Client: What chemical problem does this site pose?

Consultant: It mixes greasy side chains with acids and bases, mostly on loops, so a binder has to cover hydrophobic surface without stranding charges. The target is a Hymenobacter protein containing a bacterial-type beta-hexosaminidase N-terminal domain.

Client: Here is the target: MLRYVLLLSGLLFLTAVPTFAQTGGLRTKPIDFDNTIVLTLPDEGPAAWKRAGRLIAQRGYPIRFASPELLTLSTEVMGARKATPLGFTVAVNGHELHLRGFTSYTDIASYQTSSSAQLLLIEYMDSGNARGRQWQELEDVARLLGGTRQYTRVGID

And the starting minibinder, 81 residues long: GVTVKELYKEMLKLFKEYRKTKDKKNARKKIKDFIKKNKKKAKSKKVKEVMKDVEIIFKGSPNVDIGDVLYLIFVHIRRQV

Backbone model:
């Protein structure tokens, strides 16, 4: 397992180096359009991934998809904790856990547009409205997971 | 006619302005003005479809905070660029 993770991480680093050169470095405070919380955890790999999945599920977000090979998971979209609608994705690489929120706007837009079924990544919002409550729930999950918390933006397209 | 990129730039400006002011009445007025102005300028099939969707989002979200409506419109247009 460690050799596969190192080989995949090495290959990922090689293939991702040009994309990581994009301007979105890790920051200790979020800015507009950030959509990812990166946690540097004391645990790693499968242990961090399992712990994250258990914590998120116990918080009210059932796991919809889980890949122990890729150390990824995603949840159902739920109305828990008035942060509705909200689901989570997790990806673990070594000691780094990448946490993102997602939502569906079908209930809000409720129309058959080309994008009505698409999921949207939760983006940083510092307000008391529904978007801000979704971001705060993402922050709360990150806080419960622990570690050093940083922020970035990935693929807006 | 107006382009999708021009719609995006205009909506990005409105969204950033709202993030600073948090003025809901002004945001609602500006969304209405945006729709009225750009429906008249929509000539291509693509732009007409975008403006139709924007109007559906605005009118179809009566229980959604206007700041979130503005964000939904912004995201919708951003995806069409």

How are its mutations judged?

Consultant: Structures and outcomes alike come from a prediction model's view of the interface, with nothing measured in a lab.

Client: The first step mutates binder Arg79 to Ile, in helix 4.

Consultant: By the model, binding is about as likely as before. Arg79 hydrogen-bonds to target Gln118 and the backbone of target Leu119. The mutant has no reliable placement, so what Ile does instead is unclear. The starting design remains the current lead.

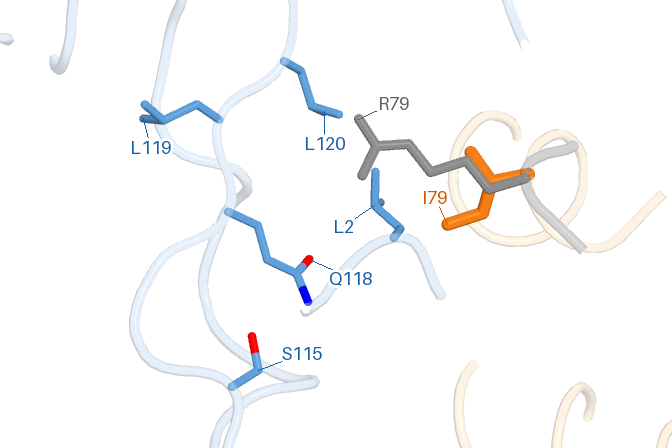
Arg79 to Ile, with the old side chain gray, the new one orange, and target residues including Gln118 and Leu119 blue. The close-ups each come from a single predicted structure, whose polar contacts are dashed; the description keeps to bonds found in a majority of the models.

Client: What about Phe15 to Met in helix 1, with Tyr71 to Phe and Leu72 to Phe in helix 4?

Consultant: The model finds that less likely to bind, and it is dropped. Phe15 originally rests against target Phe33 and Met125, Leu72 meets target Tyr105 and Ile108, and Tyr71 hydrogen-bonds to target Glu123. The new contacts are uncertain, but losing the Tyr71 hydroxyl may contribute.

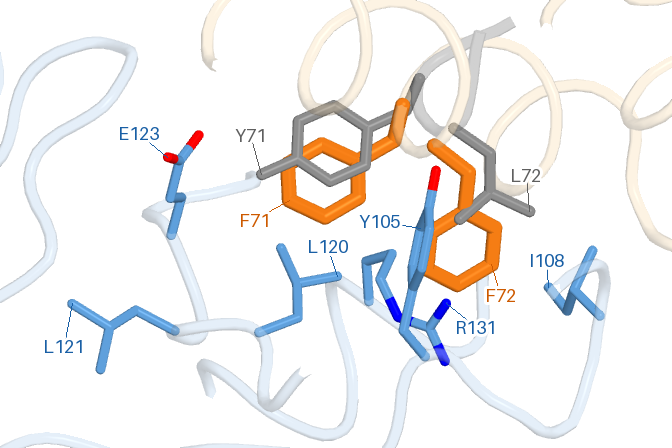
Leu72 to Phe and Tyr71 to Phe, with target Tyr105, Ile108 and Glu123.

Client: And Arg19 to Met in helix 1, with Ile56 to Glu in helix 3?

Consultant: That is more likely to bind, by the model, and becomes the current lead. Position 19 gives up a salt bridge to target Asp32, keeps target Met125 and adds target Ala130, which may suit a flexible, nonpolar chain. Position 56 stays peripheral, and binder Val64 gains target Ala109. Neither mutation can be credited alone.

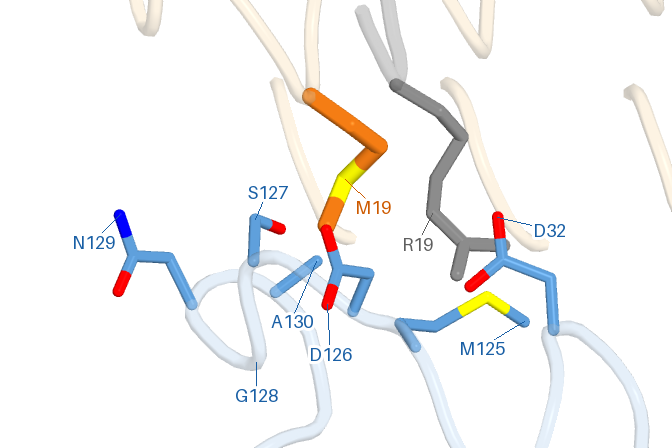
Arg19 to Met, with target Asp32, Met125 and Ala130.

Client: Next, Asp68 to Tyr and Phe74 to Leu, both in helix 4?

Consultant: Predicted binding becomes far less likely, so neither stays. Asp68 pairs with target Arg131, and Phe74 lies against target Phe33. No dependable arrangement emerges; removing both that charge and that ring is a plausible cause.

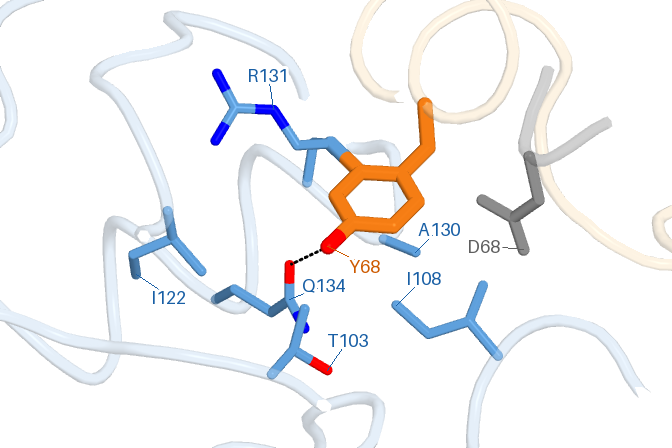
Asp68 to Tyr, with target Ile108 and Arg131.

Client: How about Leu12 to Ala and Phe15 to Leu, in helix 1?

Consultant: Less likely to bind, says the model, and the lead stands. Ala12 no longer reaches target Phe33, while Leu15 keeps that contact but loses target Met125. The smaller side chains probably leave this hydrophobic patch less well covered.

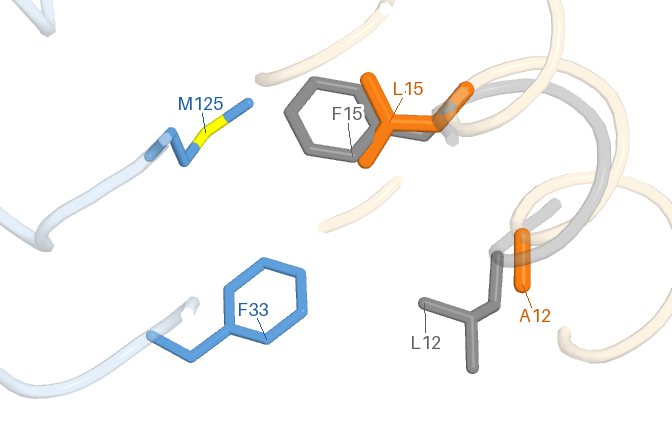
Phe15 to Leu and Leu12 to Ala, with target Phe33 and Met125.

Client: Tyr71 to Val with His76 to Tyr, in helix 4?

Consultant: The model rates this far less likely to bind, and it is discarded. Tyr71 bonds to target Glu123 and leans on target Met125 and Arg131, whereas His76 only grazes the surface. The mutant's placement is unresolved, but Val lacks both the reach and the hydroxyl of Tyr.

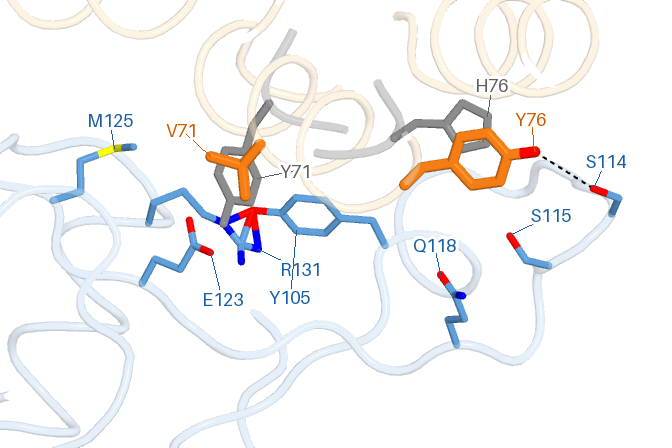
Tyr71 to Val and His76 to Tyr, with target Tyr105, Glu123 and Arg131.

Client: What do Met19 to Trp and Arg79 to His do?

Consultant: They lower the modelled likelihood of binding and are left behind. Trp may be too bulky where Met meets target Met125 and Ala130, and His may miss the hydrogen bonds to target Gln118 and Leu119. Without a trustworthy structure, both ideas are conjecture.

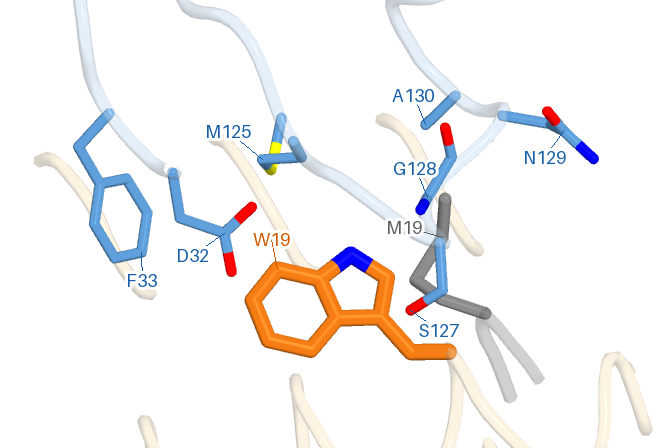
Met19 to Trp, with target Met125 and Ala130.

Client: Then Tyr8 to Lys in helix 1, Asp68 to Glu and Phe74 to Tyr?

Consultant: Binding is more likely in the model, and all three enter the current lead. Glu68 preserves the salt bridge to target Arg131, Tyr74 stays against target Phe33, and position 8 has no stable contact either way. Binder Asp65 gains target Asn129, and binder Tyr71 gains target Phe33. Keeping the acid and the ring may allow this adjustment, though no mutation is isolated.

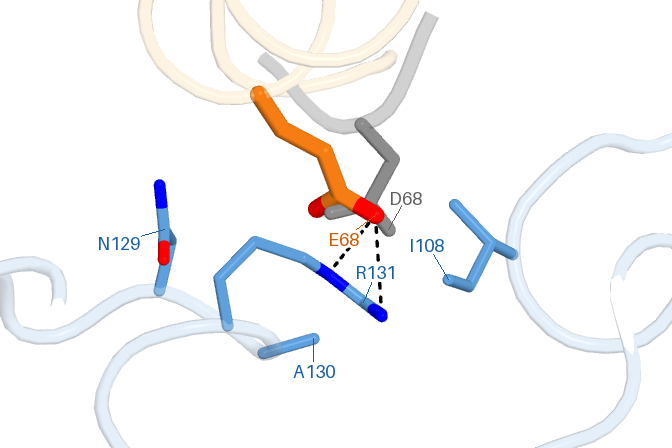
Asp68 to Glu, with target Ile108, Asn129 and Arg131.

Client: What of Phe15 to Arg, Met19 to Tyr and Tyr74 to Phe?

Consultant: That design is predicted to be far less likely to bind, so the lead holds. The old residues together cover target Phe33, Met125 and Asp126; the new ones cannot be placed reliably. Putting a charge at position 15, against hydrophobic surface, is one suspect.

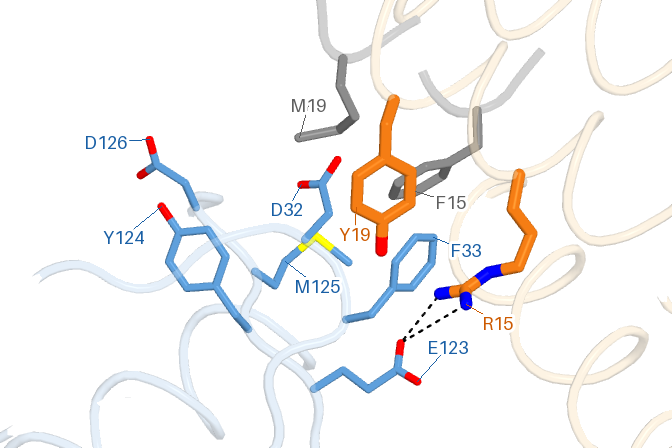
Met19 to Tyr and Phe15 to Arg, with target Phe33, Met125 and Asp126.

Client: Leu12 to Trp, plus Arg78 to His and Arg79 to Thr in helix 4?

Consultant: The modelled chance of binding falls steeply, and none is kept. Leu12 touches target Phe33, Arg79 bonds to target Gln118, and Arg78 bridges target Glu123 and Asp157. The new geometry is uncertain, but a short, mostly neutral His would probably serve those acids poorly.

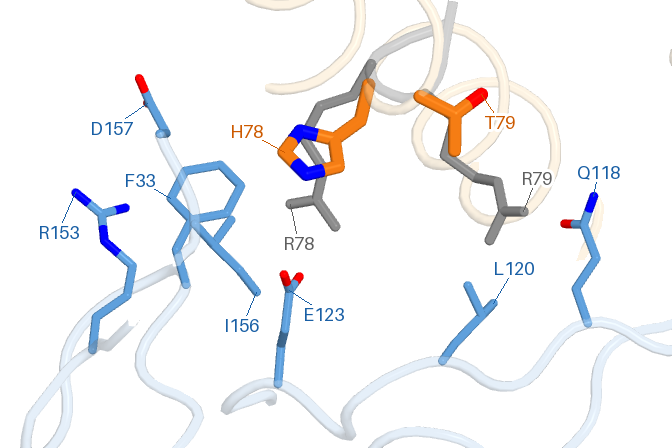
Arg78 to His and Arg79 to Thr, with target Gln118, Glu123 and Asp157.

Client: And Arg79 to Ile again, on the current lead?

Consultant: This time the model finds binding more likely, and the mutation is carried forward. The hydrogen bond to target Gln118 gives way to packing against target Tyr105 and Gln118, and binder His76 also settles against that tyrosine. Since the same mutation was neutral earlier, its value apparently depends on the surrounding sequence.

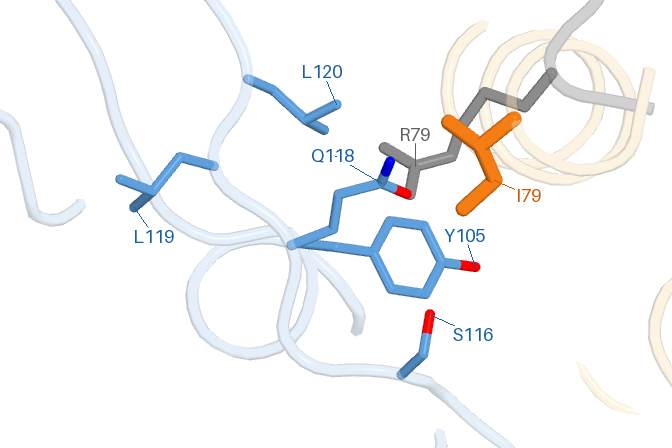
Arg79 to Ile, with target Tyr105 and Gln118.

Client: How does Leu12 to Lys fare, with Gly67 to Ala in helix 4?

Consultant: It is more likely to bind, by the model, and both join the lead. Lys12 retains target Phe33 and adds a salt bridge to target Asp157, as suits a greasy stem with a charged tip. Ala67, like Gly, only brushes the target. Binder Lys16 gains target Phe33 and binder Asp53 bonds to target Gln112, while binder Met19 loosens its contacts.

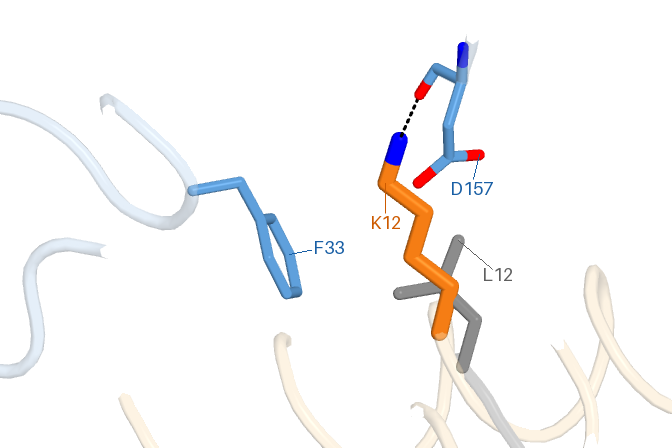
Leu12 to Lys, with target Phe33 and Asp157.

Client: Met19 to Ile, alone?

Consultant: Far less likely to bind, according to the model, so Met stays. Met19 only skims target Asp32, Met125 and Asp126, and Ile skims just the first. Hydrogen bonds from binder Asp53 to target Gln112 and binder Tyr74 to target Asp157 disappear, but the local contacts do not explain so large an effect.

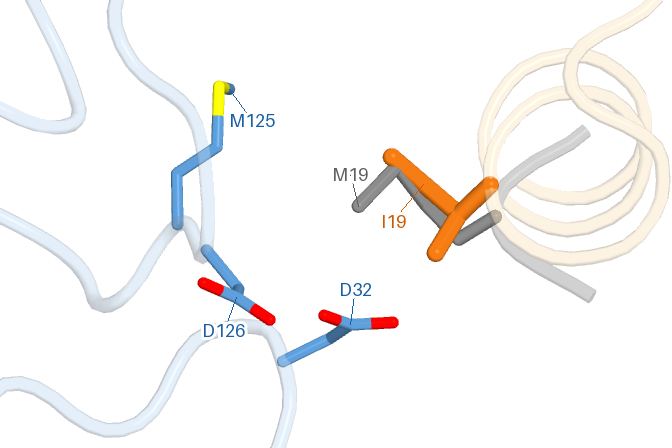
Met19 to Ile, with target Asp32, Met125 and Asp126.

Client: Lys12 to Phe, Asp65 to Glu in a loop, and Ile79 to Pro?

Consultant: Together they make predicted binding much less likely and are set aside. The model cannot settle on a complex. Phe cannot replace the salt bridge to target Asp157, Glu may disturb the hydrogen bond to target Asn129, and Pro may distort helix 4 beside target Tyr105.

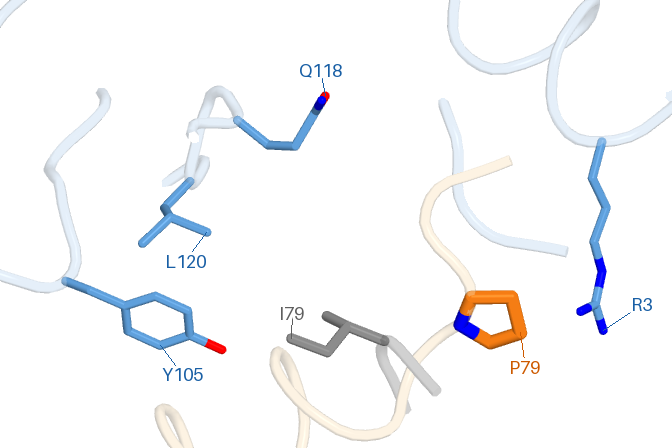
Ile79 to Pro, with target Tyr105 and Gln118.

Client: What about Lys8 to Met and Ile79 to Val?

Consultant: The model judges binding less likely, leaving the lead unchanged. Met8 sits more closely against target Asp157 than Lys does, while binder Tyr74 loses its bond to that acid. Val79 keeps target Gln118 but loses target Tyr105, perhaps because it is one carbon smaller.

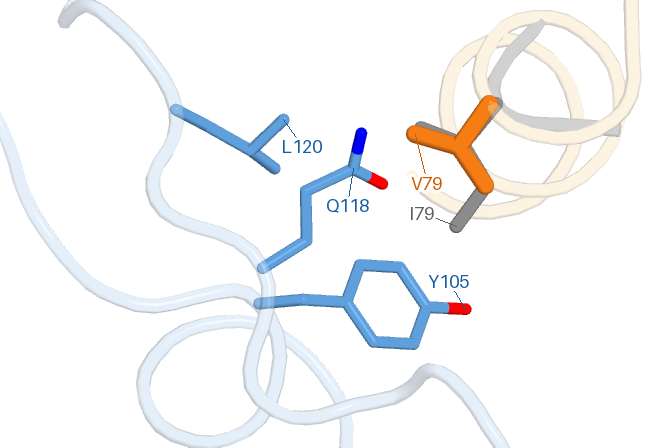
Ile79 to Val, with target Tyr105 and Gln118.

Client: Asp53 to Asn, in helix 3?

Consultant: That is less likely to bind in the model, so Asp remains. Asn still touches target Gln112 but loses the hydrogen bond, suggesting that a carboxylate is the better acceptor here. The bridge from binder Lys12 to target Asp157 also goes.

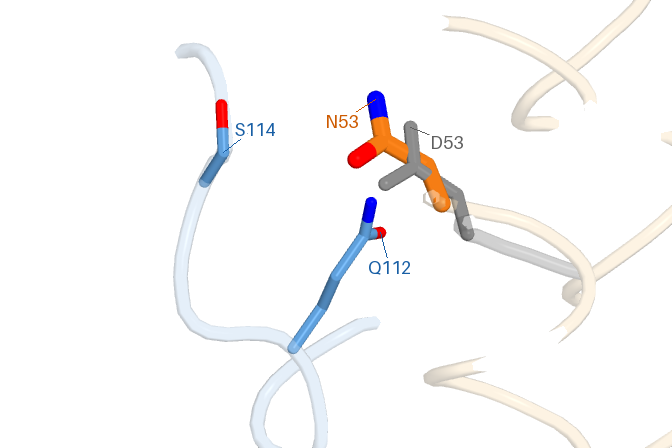
Asp53 to Asn, with target Gln112 and Ser114.

Client: And Lys12 to Asp?

Consultant: Binding becomes far less likely by the model, and Lys is retained. Asp12 loses the salt bridge to target Asp157 and hardly reaches target Phe33, and several contacts elsewhere vanish. A short acid probably both uncovers the ring and repels the target's acid.

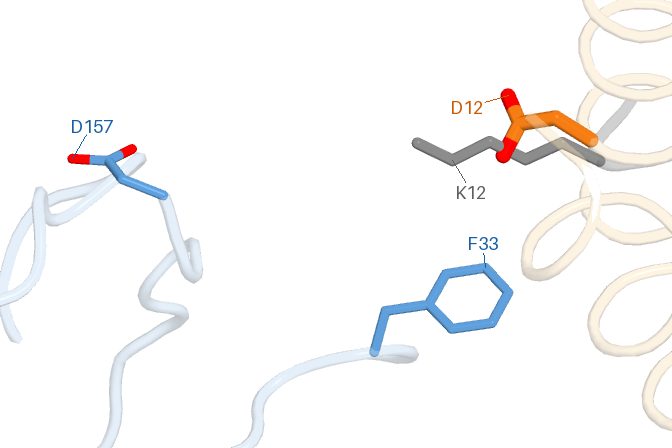
Lys12 to Asp, with target Phe33 and Asp157.

Client: Which design is best overall?

Consultant: The one carrying Tyr8 to Lys, Leu12 to Lys, Arg19 to Met, Ile56 to Glu, Gly67 to Ala, Asp68 to Glu, Phe74 to Tyr and Arg79 to Ile. The model is confident in its interface and finds it far more likely to bind than the start.

Its sequence is: GVTVKELKKEMKKLFKEYMKTKDKKNARKKIKDFIKKNKKKAKSKKVKEVMKDVEEIFKGSPNVDIAEVLYLIYVHIRIQV

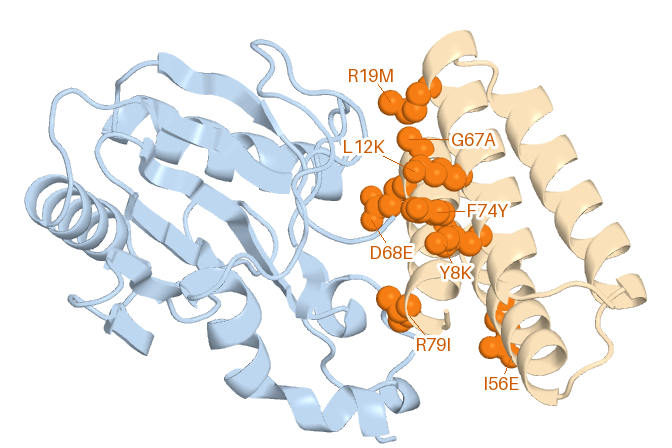
The whole final complex, target pale blue and binder pale orange, with side chains that differ from the start as orange spheres.

Client: So what does this target want from a binder?

Consultant: The predictions favor hydrophobic cover bordered by matched charges. Binder aromatics at 15, 71 and 74 surround target Phe33, with the two tyrosines bonding to target Glu123 and Asp157. Binder Lys12 and Arg78 supply positive charge to those acids, and an acid at binder position 68 meets target Arg131. Binder Leu72 covers target Ile108, while binder Val75, His76 and Ile79 gather on target Tyr105.

Single mutations give the clearest support to binder Lys12, Met19, Asp53 and, in this background, Ile79; the rest is inferred from contacts and combined mutations. The predictions disfavor an acid at 12, Ile at 19 and an amide at 53, and more tentatively, shrinking the aromatics, removing the paired charges or putting Val or Pro at 79.